# Substitutions in a minibinder for adenosylcobinamide kinase

The target is adenosylcobinamide kinase from Lachnospiraceae, possibly a single domain of the protein. The site is built mainly from helices and loops, and it mixes aromatic side chains, charged groups and exposed backbone.

Target sequence: MIVFVLGIPDSGKSSKAEEIAVRLAGDGRKIYIATMIPFGEEGKKRVEKHRKLRAGKGFETIECPVKIQSLIEDFSVYSDNSTKTENMSGIHPQSQDTCLLECMSNLVGNEMHSDDNSKLSDDEFVKYITQSVKAFGKSVKNLVIVSNSFSLEGEGYDEDTKRYTRLIDLVNNDLKKYADEVYEFLDERWTHN

Starting binder, 63 residues in three helices: MSSSEKIRRKTVKAVNSGKVAKEDAAELFQLVLQYLDDDDDDDDEEELERAFEEFVREMRRRR

Predicted starting complex, target first:
């Protein structure tokens, strides 16, 4: 099942998405996928604080700032049975897991600044991001995707910022059409479609 | 004040004043957005200002 959770920064969308993931998982494993790259010592402290809070709700945490498709289980990794269970490959999401991906605005920002993606058009970039997330979502039982809703109002933005926010909007519109359920924070309340 | 407007005021001002290079403007926007997305419901403008100053300082150091 694919659920898309969309809201402004102060909407409580993280708590909303966590509640949905807990409900969908039931007794199953819950994995939080962090796309945020911590910035400075304050960023590191915030990441550690939130990791502990989510562990208290039964989430295991994976950091994946780019290339969400890399979380899809790779049979070539498992073919090296000499190191399979004790190796440093970490936690891999599996077909019975419920995953919470937070968030698309960080993933877009991280990926648009990647050298691998520097030559992509807006359309090519949006297809790459959305197809990566969709492919990952098919490999697990449930995926809850979190993103920011906002619009650029006013003036003075440079072209790099305009591109960033445009790419987020395009990704959001695509995922809204794809998801099985959409929760959106509008007019100071949650809507469900 | 909306989250979009808070982000706009800080990022546009920093870029227009030359504190932050135009090439770094989207990254600065992303960092402020990440800060506002923190589920610590932080309305303390002083904490936001301190975080913003750190973002600008680190970006300038990278030059």
């Amino acid at each position: 099942m694919i659920v898309f959770v969309l809201g402004i920064p102060d909407s409580g969308k993280s708590s909303k998405a966590e509640e949905i993931a807990v409900r969908l998982a039931g007794d199953g494993r819950k994995i939080y996928i962090a796309t945020m790259i911590p910035f400075g010592e304050e960023g590191k402290k915030r990441v550690e604080k939130h990791r502990k809070l989510r562990a208290g709700k039964g989430f295991e945490t994976i950091e994946c700032p780019v290339k969400i498709q890399s979380l899809i289980e790779d049979f070539s990794v498992y073919s090296d049975n000499s190191t399979k269970t004790e190796n440093m490959s970490g936690i891999h999401p599996q077909s019975q897991d419920t995953c919470l991906l937070e968030c698309m605005s960080n993933l877009v920002g991280n990926e648009m600044h990647s050298d691998d993606n520097s030559k992509l058009s807006d359309d090519e970039f949006v297809k790459y991001i959305t197809q990566s997330v969709k492919a990952f979502g098919k490999s697990v039982k449930n995926l809850v995707i979190v993103s920011n809703s906002f619009s650029l109002e006013g003036e003075g933005y440079d072209e790099d910022t305009k591109r960033y926010t445009r790419l987020i909007d395009l990704v959001n519109n695509d995922l809204k059409k794809y998801a099985d359920e959409v929760y959106e924070f509008l007019d100071e309340r949650w809507t469900h479609n | 004040m909306s989250s979009s407007e808070k982000i706009r005021r800080k990022t546009v001002k920093a870029v227009n004043s030359g504190k932050v290079a135009k090439e770094d403007a989207a990254e600065l926007f992303q960092l402020v957005l990440q800060y506002l997305d923190d589920d610590d419901d932080d309305d303390d403008e002083e904490e936001l200002e301190r975080a913003f100053e750190e973002f600008v300082r680190e970006m300038r150091r990278r030059r």

Nothing here has been assayed: all structures and effects on binding are computed predictions. Each variant is compared with its parent, the best design so far.

## Arg8Ser and Ala25Lys

The variant with serine in place of Arg8 and lysine in place of Ala25 may well bind less tightly than the parent, according to the prediction. In binder helix 1, Arg8 lies against target Gly154 and Tyr157, whereas serine meets only Glu153. In helix 2, Ala25 rests on target Asp158, which lysine merely grazes. Either loss of packing could matter, and the parent stays.

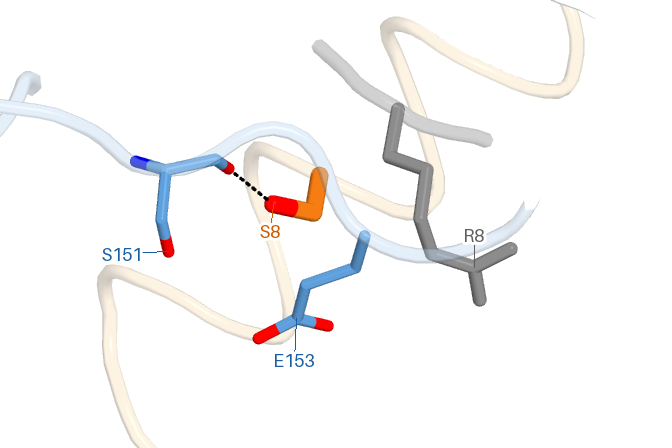
Serine (orange) in place of Arg8 (gray), with target Ser151 and Glu153 (blue) and the old binder overlaid on the new pose. In every panel, a dashed line is a polar contact in that particular model; the text goes by what most predictions agree on, which may be fewer bonds.

## Ser4Asp and Asp39Glu

Introducing aspartate in place of Ser4 and glutamate in place of Asp39 is predicted to raise binding. Asp4 keeps serine's hydrogen bond to the backbone of target Ser151 and adds packing there and on Phe150. In the binder's loop, Asp39 has no steady partner, but glutamate, one carbon longer, hydrogen-bonds to the backbone of target Gly12. Either gain may contribute, and both substitutions are carried forward.

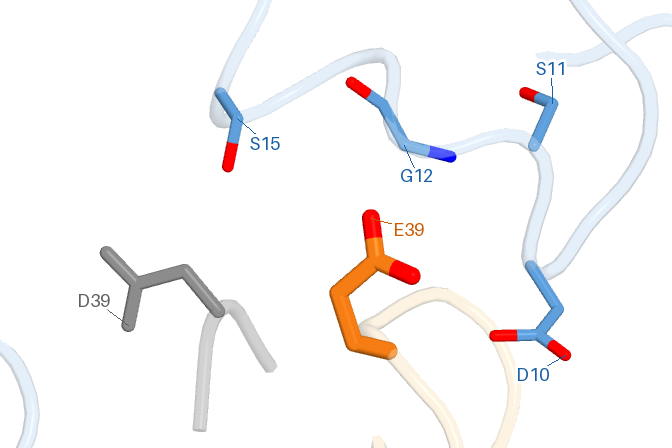
Glutamate in place of Asp39, with target Asp10, Ser11, Gly12 and Ser15 and the old binder overlaid.

## Tyr35Gln and Arg62Ile

The binder is modified with glutamine in place of Tyr35 and isoleucine in place of Arg62, and its predicted affinity falls sharply. Tyr35, in helix 2, lies against target Arg46 and hydrogen-bonds to the backbone of Glu42 and Gly43. Binder Arg62 only brushes target Phe39. Losing tyrosine seems the likelier cause, but the variant cannot be placed reliably on the target.

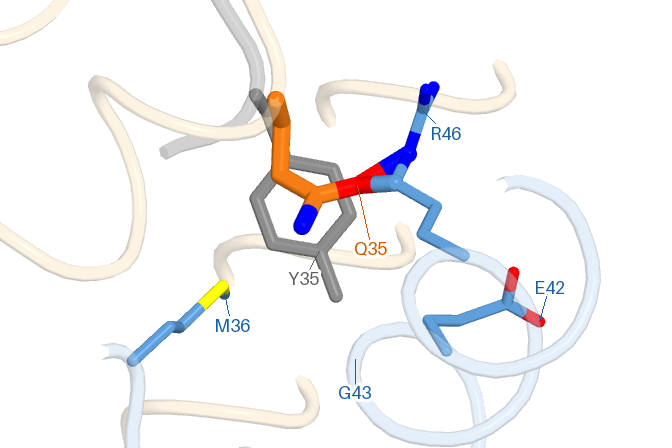
Glutamine in place of Tyr35, with target Met36, Glu42, Gly43 and Arg46.

## Ala26Met, Glu47Tyr, Ala51Ser and Glu58Trp

With methionine in place of Ala26, tyrosine in place of Glu47, serine in place of Ala51 and tryptophan in place of Glu58, computed binding suffers greatly. Met26 adds packing on target Met112 and His113, and Trp58 stays on target Phe39. However, Tyr47 in helix 3 gives up salt bridges to target Arg46 and Lys49, and Ser51 scarcely reaches target Glu42. Extra packing apparently cannot offset the losses.

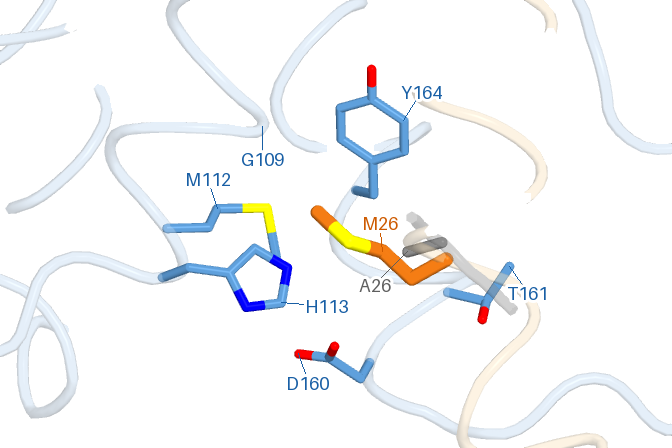
Methionine in place of Ala26, with target Met112, His113, Asp160 and Tyr164.

## Val12Ile, Tyr35Ile, Leu36Pro and Glu58Met

When you put isoleucine in place of both Val12 and Tyr35, proline in place of Leu36 and methionine in place of Glu58, predicted affinity drops steeply. No dependable pose emerges. Isoleucine cannot make the side-chain hydrogen bonds of Tyr35, and proline may distort helix 2.

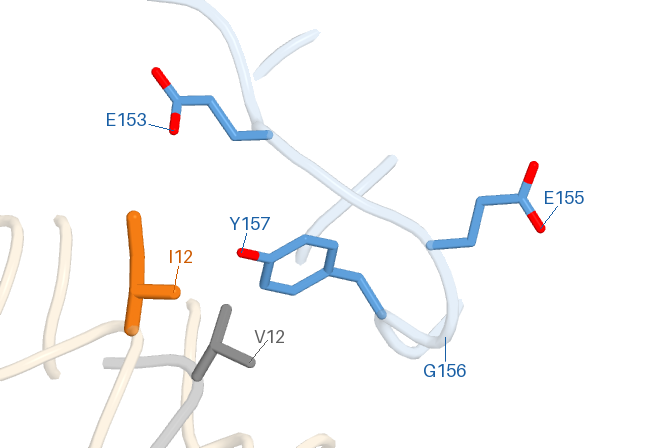
Isoleucine in place of Val12, with target Glu153, Glu155, Gly156 and Tyr157.

## Asp4Ser and Gln30Met

The variant with serine in place of Asp4 and methionine in place of Gln30 is expected to bind far less tightly than the parent. Gln30, in helix 2, hydrogen-bonds to target Asn106 and Asn110. Methionine lacks the amide for this, a plausible cause, though the variant's placement is too uncertain to show new contacts.

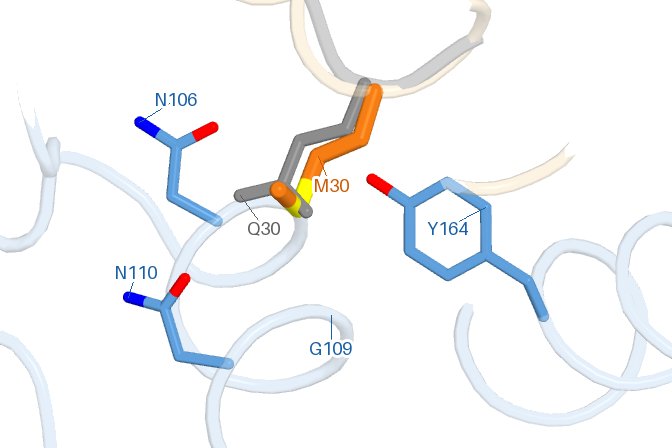
Methionine in place of Gln30, with target Asn106, Gly109, Asn110 and Tyr164.

## Lys22Pro, Ala25Ser, Ala26Val and Gln34Asn

Introducing proline in place of Lys22, serine in place of Ala25, valine in place of Ala26 and asparagine in place of Gln34 raises modelled binding. All lie in helix 2. Ser25 turns simple packing on target Asp158 into hydrogen bonds with Asp158 and Thr161. Val26 keeps alanine's packing on target Asp160 and Tyr164 and also reaches Met112 and His113. Asn34 retains a hydrogen bond to target Asn106, while position 22 remains peripheral. Positions 25 and 26 offer a plausible explanation, but neither is tested alone. All four substitutions enter the parent.

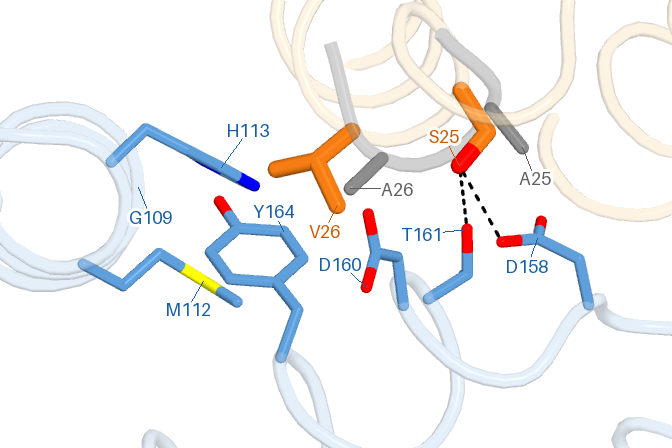
Valine in place of Ala26 and serine in place of Ala25, with target Met112, His113, Asp158, Thr161 and Tyr164.

## Asp38Gln and Phe55Ser

The binder receives glutamine in place of Asp38 and serine in place of Phe55, and its predicted affinity falls. Neutral Gln38 keeps the loop's hydrogen bond to target His50 but loses the salt bridge to Arg46. Ser55, in helix 3, still touches target Phe39, though with less nonpolar surface to offer.

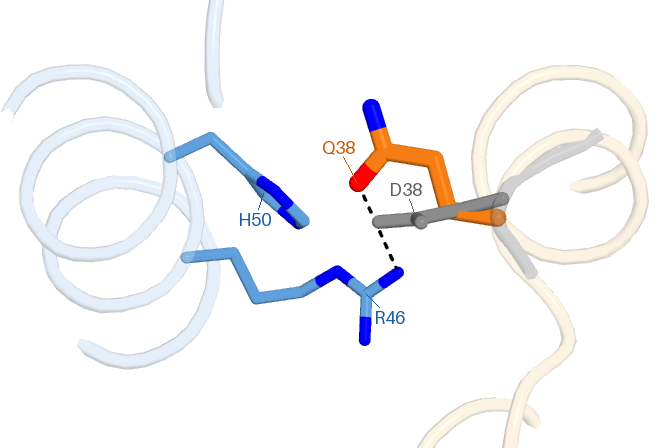
Glutamine in place of Asp38, with target Arg46 and His50.

## Arg8Ile and Asn34Ser

With isoleucine in place of Arg8 and serine in place of Asn34, computed binding suffers. Ile8 still meets target Tyr157 but loses arginine's packing on Gly154 and hydrogen bond to the Glu155 backbone. Ser34 loses the bond to target Asn106. Both replacements of Arg8 are shorter, suggesting that reach matters.

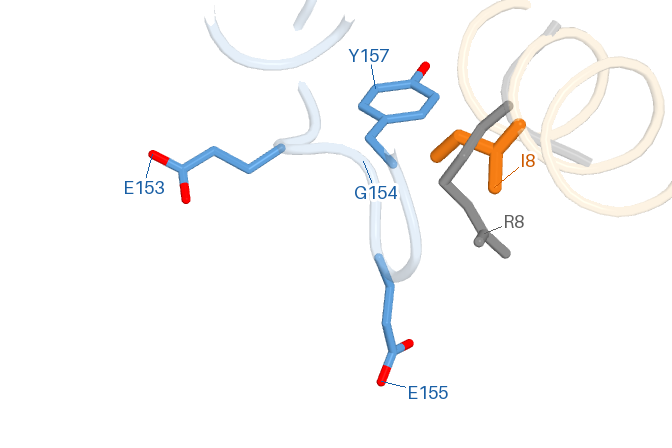
Isoleucine in place of Arg8, with target Glu153, Gly154, Glu155 and Tyr157.

## Ile7Tyr and Val12Phe

When you put tyrosine in place of Ile7 and phenylalanine in place of Val12, predicted affinity falls sharply. Ile7 rests on target Pro9, whereas tyrosine finds no stable partner. Phe12 meets the same target residues as valine, Gly156 and Tyr157. Binder Ser3 and Asp4 also lose contacts, so the bulky rings may unsettle helix 1.

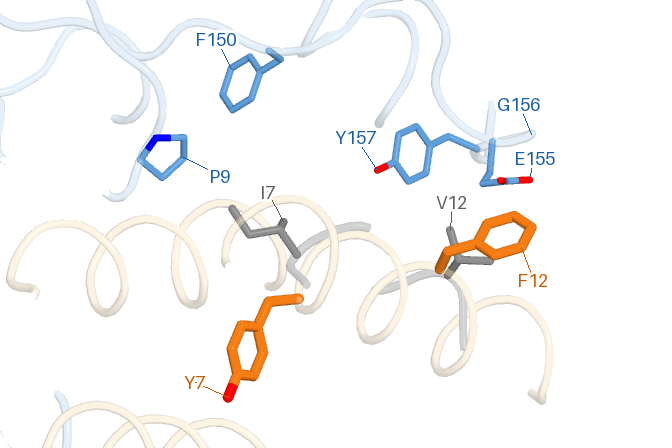
Phenylalanine in place of Val12 and tyrosine in place of Ile7, with target Pro9, Phe150, Gly156 and Tyr157.

## Leu36Gly and Glu39Gln

The variant with glycine in place of Leu36 and glutamine in place of Glu39 is expected to bind less tightly. Gly36 gains a backbone hydrogen bond to target Asp10, and Gln39 removes a like charge near that residue. Yet the bond to target Gly12 disappears, and binder Asp38 loses target Arg46 and His50, which probably outweighs the gains.

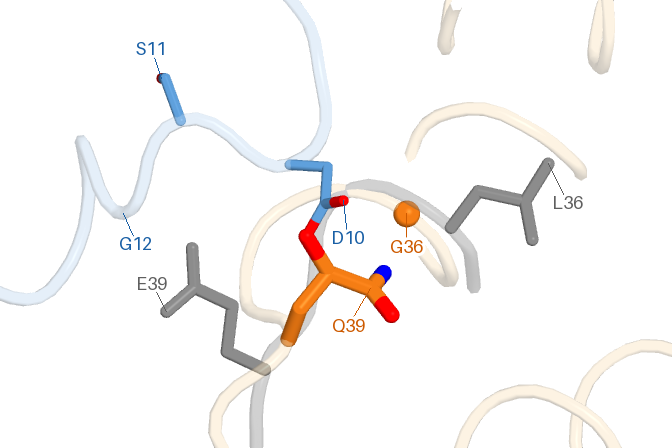
Glutamine in place of Glu39 and glycine in place of Leu36, with target Asp10, Ser11 and Gly12.

## Phe29Leu and Asp40Thr

Introducing leucine in place of Phe29 and threonine in place of Asp40 lowers predicted binding. Phe29, in helix 2, nestles among target Phe150, Tyr157, Thr161, Tyr164 and Thr165. Leucine reaches only Tyr164 and probably underfills this aromatic pocket. Binder Thr40 gains a backbone hydrogen bond to target Asp10, apparently without compensating.

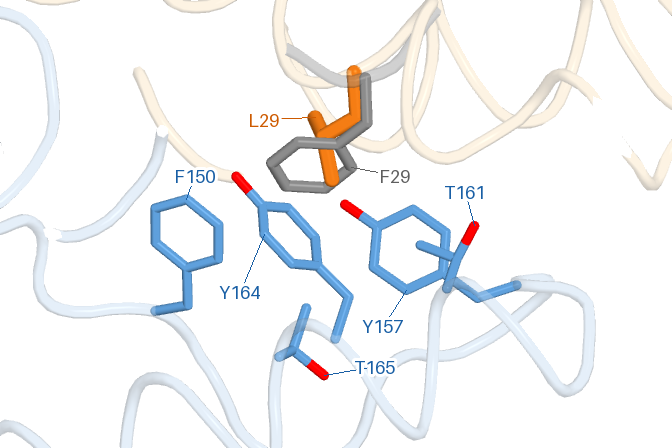
Leucine in place of Phe29, with target Phe150, Tyr157, Thr161, Tyr164 and Thr165.

## Asp4Ser and Phe55Ile

The binder takes serine in place of Asp4 and isoleucine in place of Phe55, and its modelled affinity falls. Ser4 preserves the hydrogen bond to target Ser151, but Ile55 hardly reaches target Phe39, suggesting a cost in aromatic packing. The larger drop when Ser4 accompanies Met30 casts further suspicion on that methionine, although the parents differ.

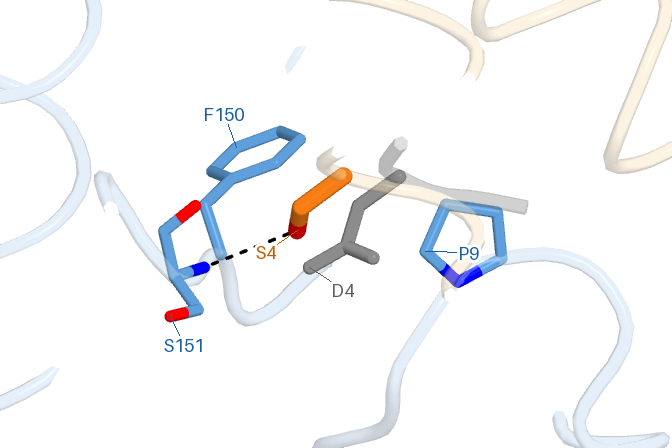
Serine in place of Asp4, with target Pro9, Phe150 and Ser151.

## Glu27Gln and Leu36Val

With glutamine in place of Glu27 and valine in place of Leu36, predicted binding is essentially unaffected. Before and after, these helix 2 positions only skim the target, near Phe39 and Asp10 respectively, which may explain why conservative changes are tolerated. The parent is retained.

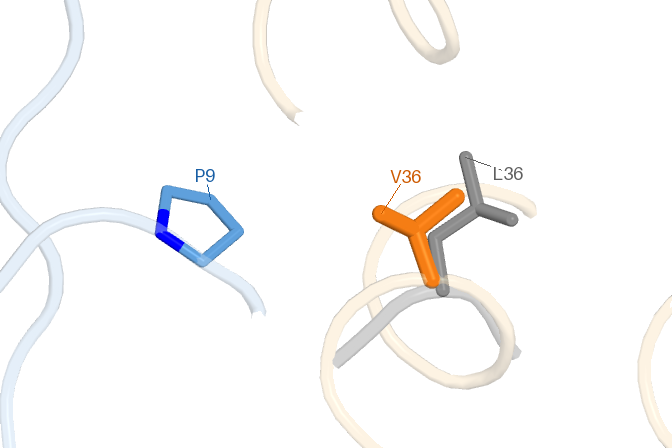
Valine in place of Leu36, with target Pro9.

## Val12Leu, Leu33Met, Asp37Leu and Glu47Trp

When you put leucine in place of both Val12 and Asp37, methionine in place of Leu33 and tryptophan in place of Glu47, computed affinity drops steeply. Leu12 keeps valine's partners, and Met33 trades target Pro9 for Ser105. Leu37 forfeits a salt bridge to target Lys13 and a hydrogen bond to the Asp10 backbone. Trp47 replaces a salt bridge to target Arg46 with packing. Nonpolar groups seem poor substitutes for acids beside these basic residues.

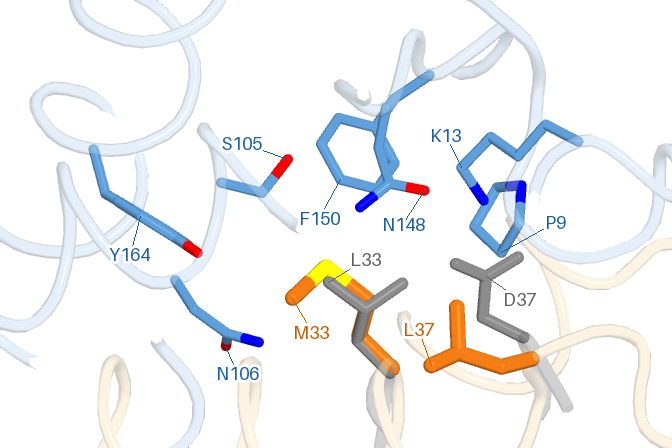
Methionine in place of Leu33 and leucine in place of Asp37, with target Pro9, Lys13, Ser105, Asn148 and Phe150.

## Tyr35Leu and Glu39His

The variant with leucine in place of Tyr35 and histidine in place of Glu39 is predicted to bind less tightly. Leu35 still lies against target Arg46. His39 settles against target Asp10 but lacks glutamate's hydrogen bond to Gly12, a loss shared with the Gln39 variant.

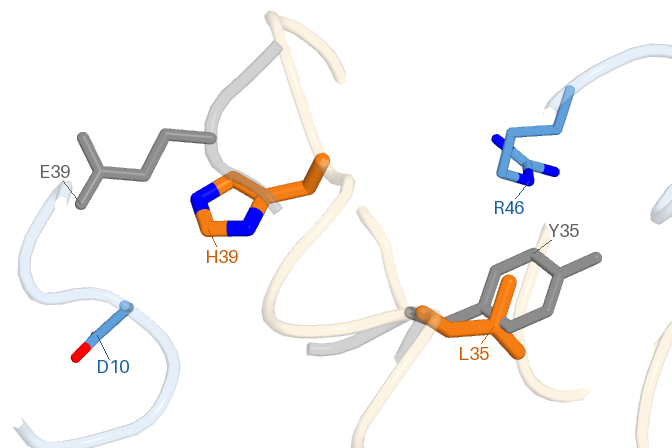
Histidine in place of Glu39 and leucine in place of Tyr35, with target Asp10 and Arg46 and the old binder overlaid.

## The resulting design

The best design carries Asp4, Pro22, Ser25, Val26, Asn34 and Glu39. It is predicted to bind far better than the start, and its interface is modelled with confidence.

Final sequence: MSSDEKIRRKTVKAVNSGKVAPEDSVELFQLVLNYLDDEDDDDDEEELERAFEEFVREMRRRR

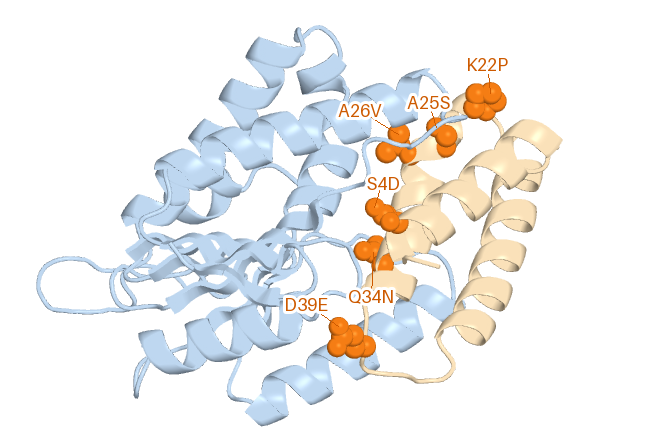
The final complex, with the target pale blue, the binder pale orange and substituted side chains as orange spheres.

## What the target asks of a binder

Because the substitutions come in groups, preferences at single positions are inferences. In helix 2, the predictions favor an aromatic ring at 29 for the pocket around target Phe150 and Tyr164, a small hydroxyl group at 25, compact nonpolar side chains at 26 and 33, amides at 30 and 34 facing target Asn106, and tyrosine at 35. In helix 1, they favor aspartate at 4, a long arginine at 8 and modest aliphatic groups at 7 and 12.

They also favor acids at binder positions 37, 38 and 47 opposite target Lys13 and Arg46, glutamate at 39 reaching the target's Gly12 backbone, and phenylalanine at 55 against target Phe39. They argue against neutralizing those acids, removing the interface's aromatic rings, crowding helix 1, or placing proline or glycine at position 36.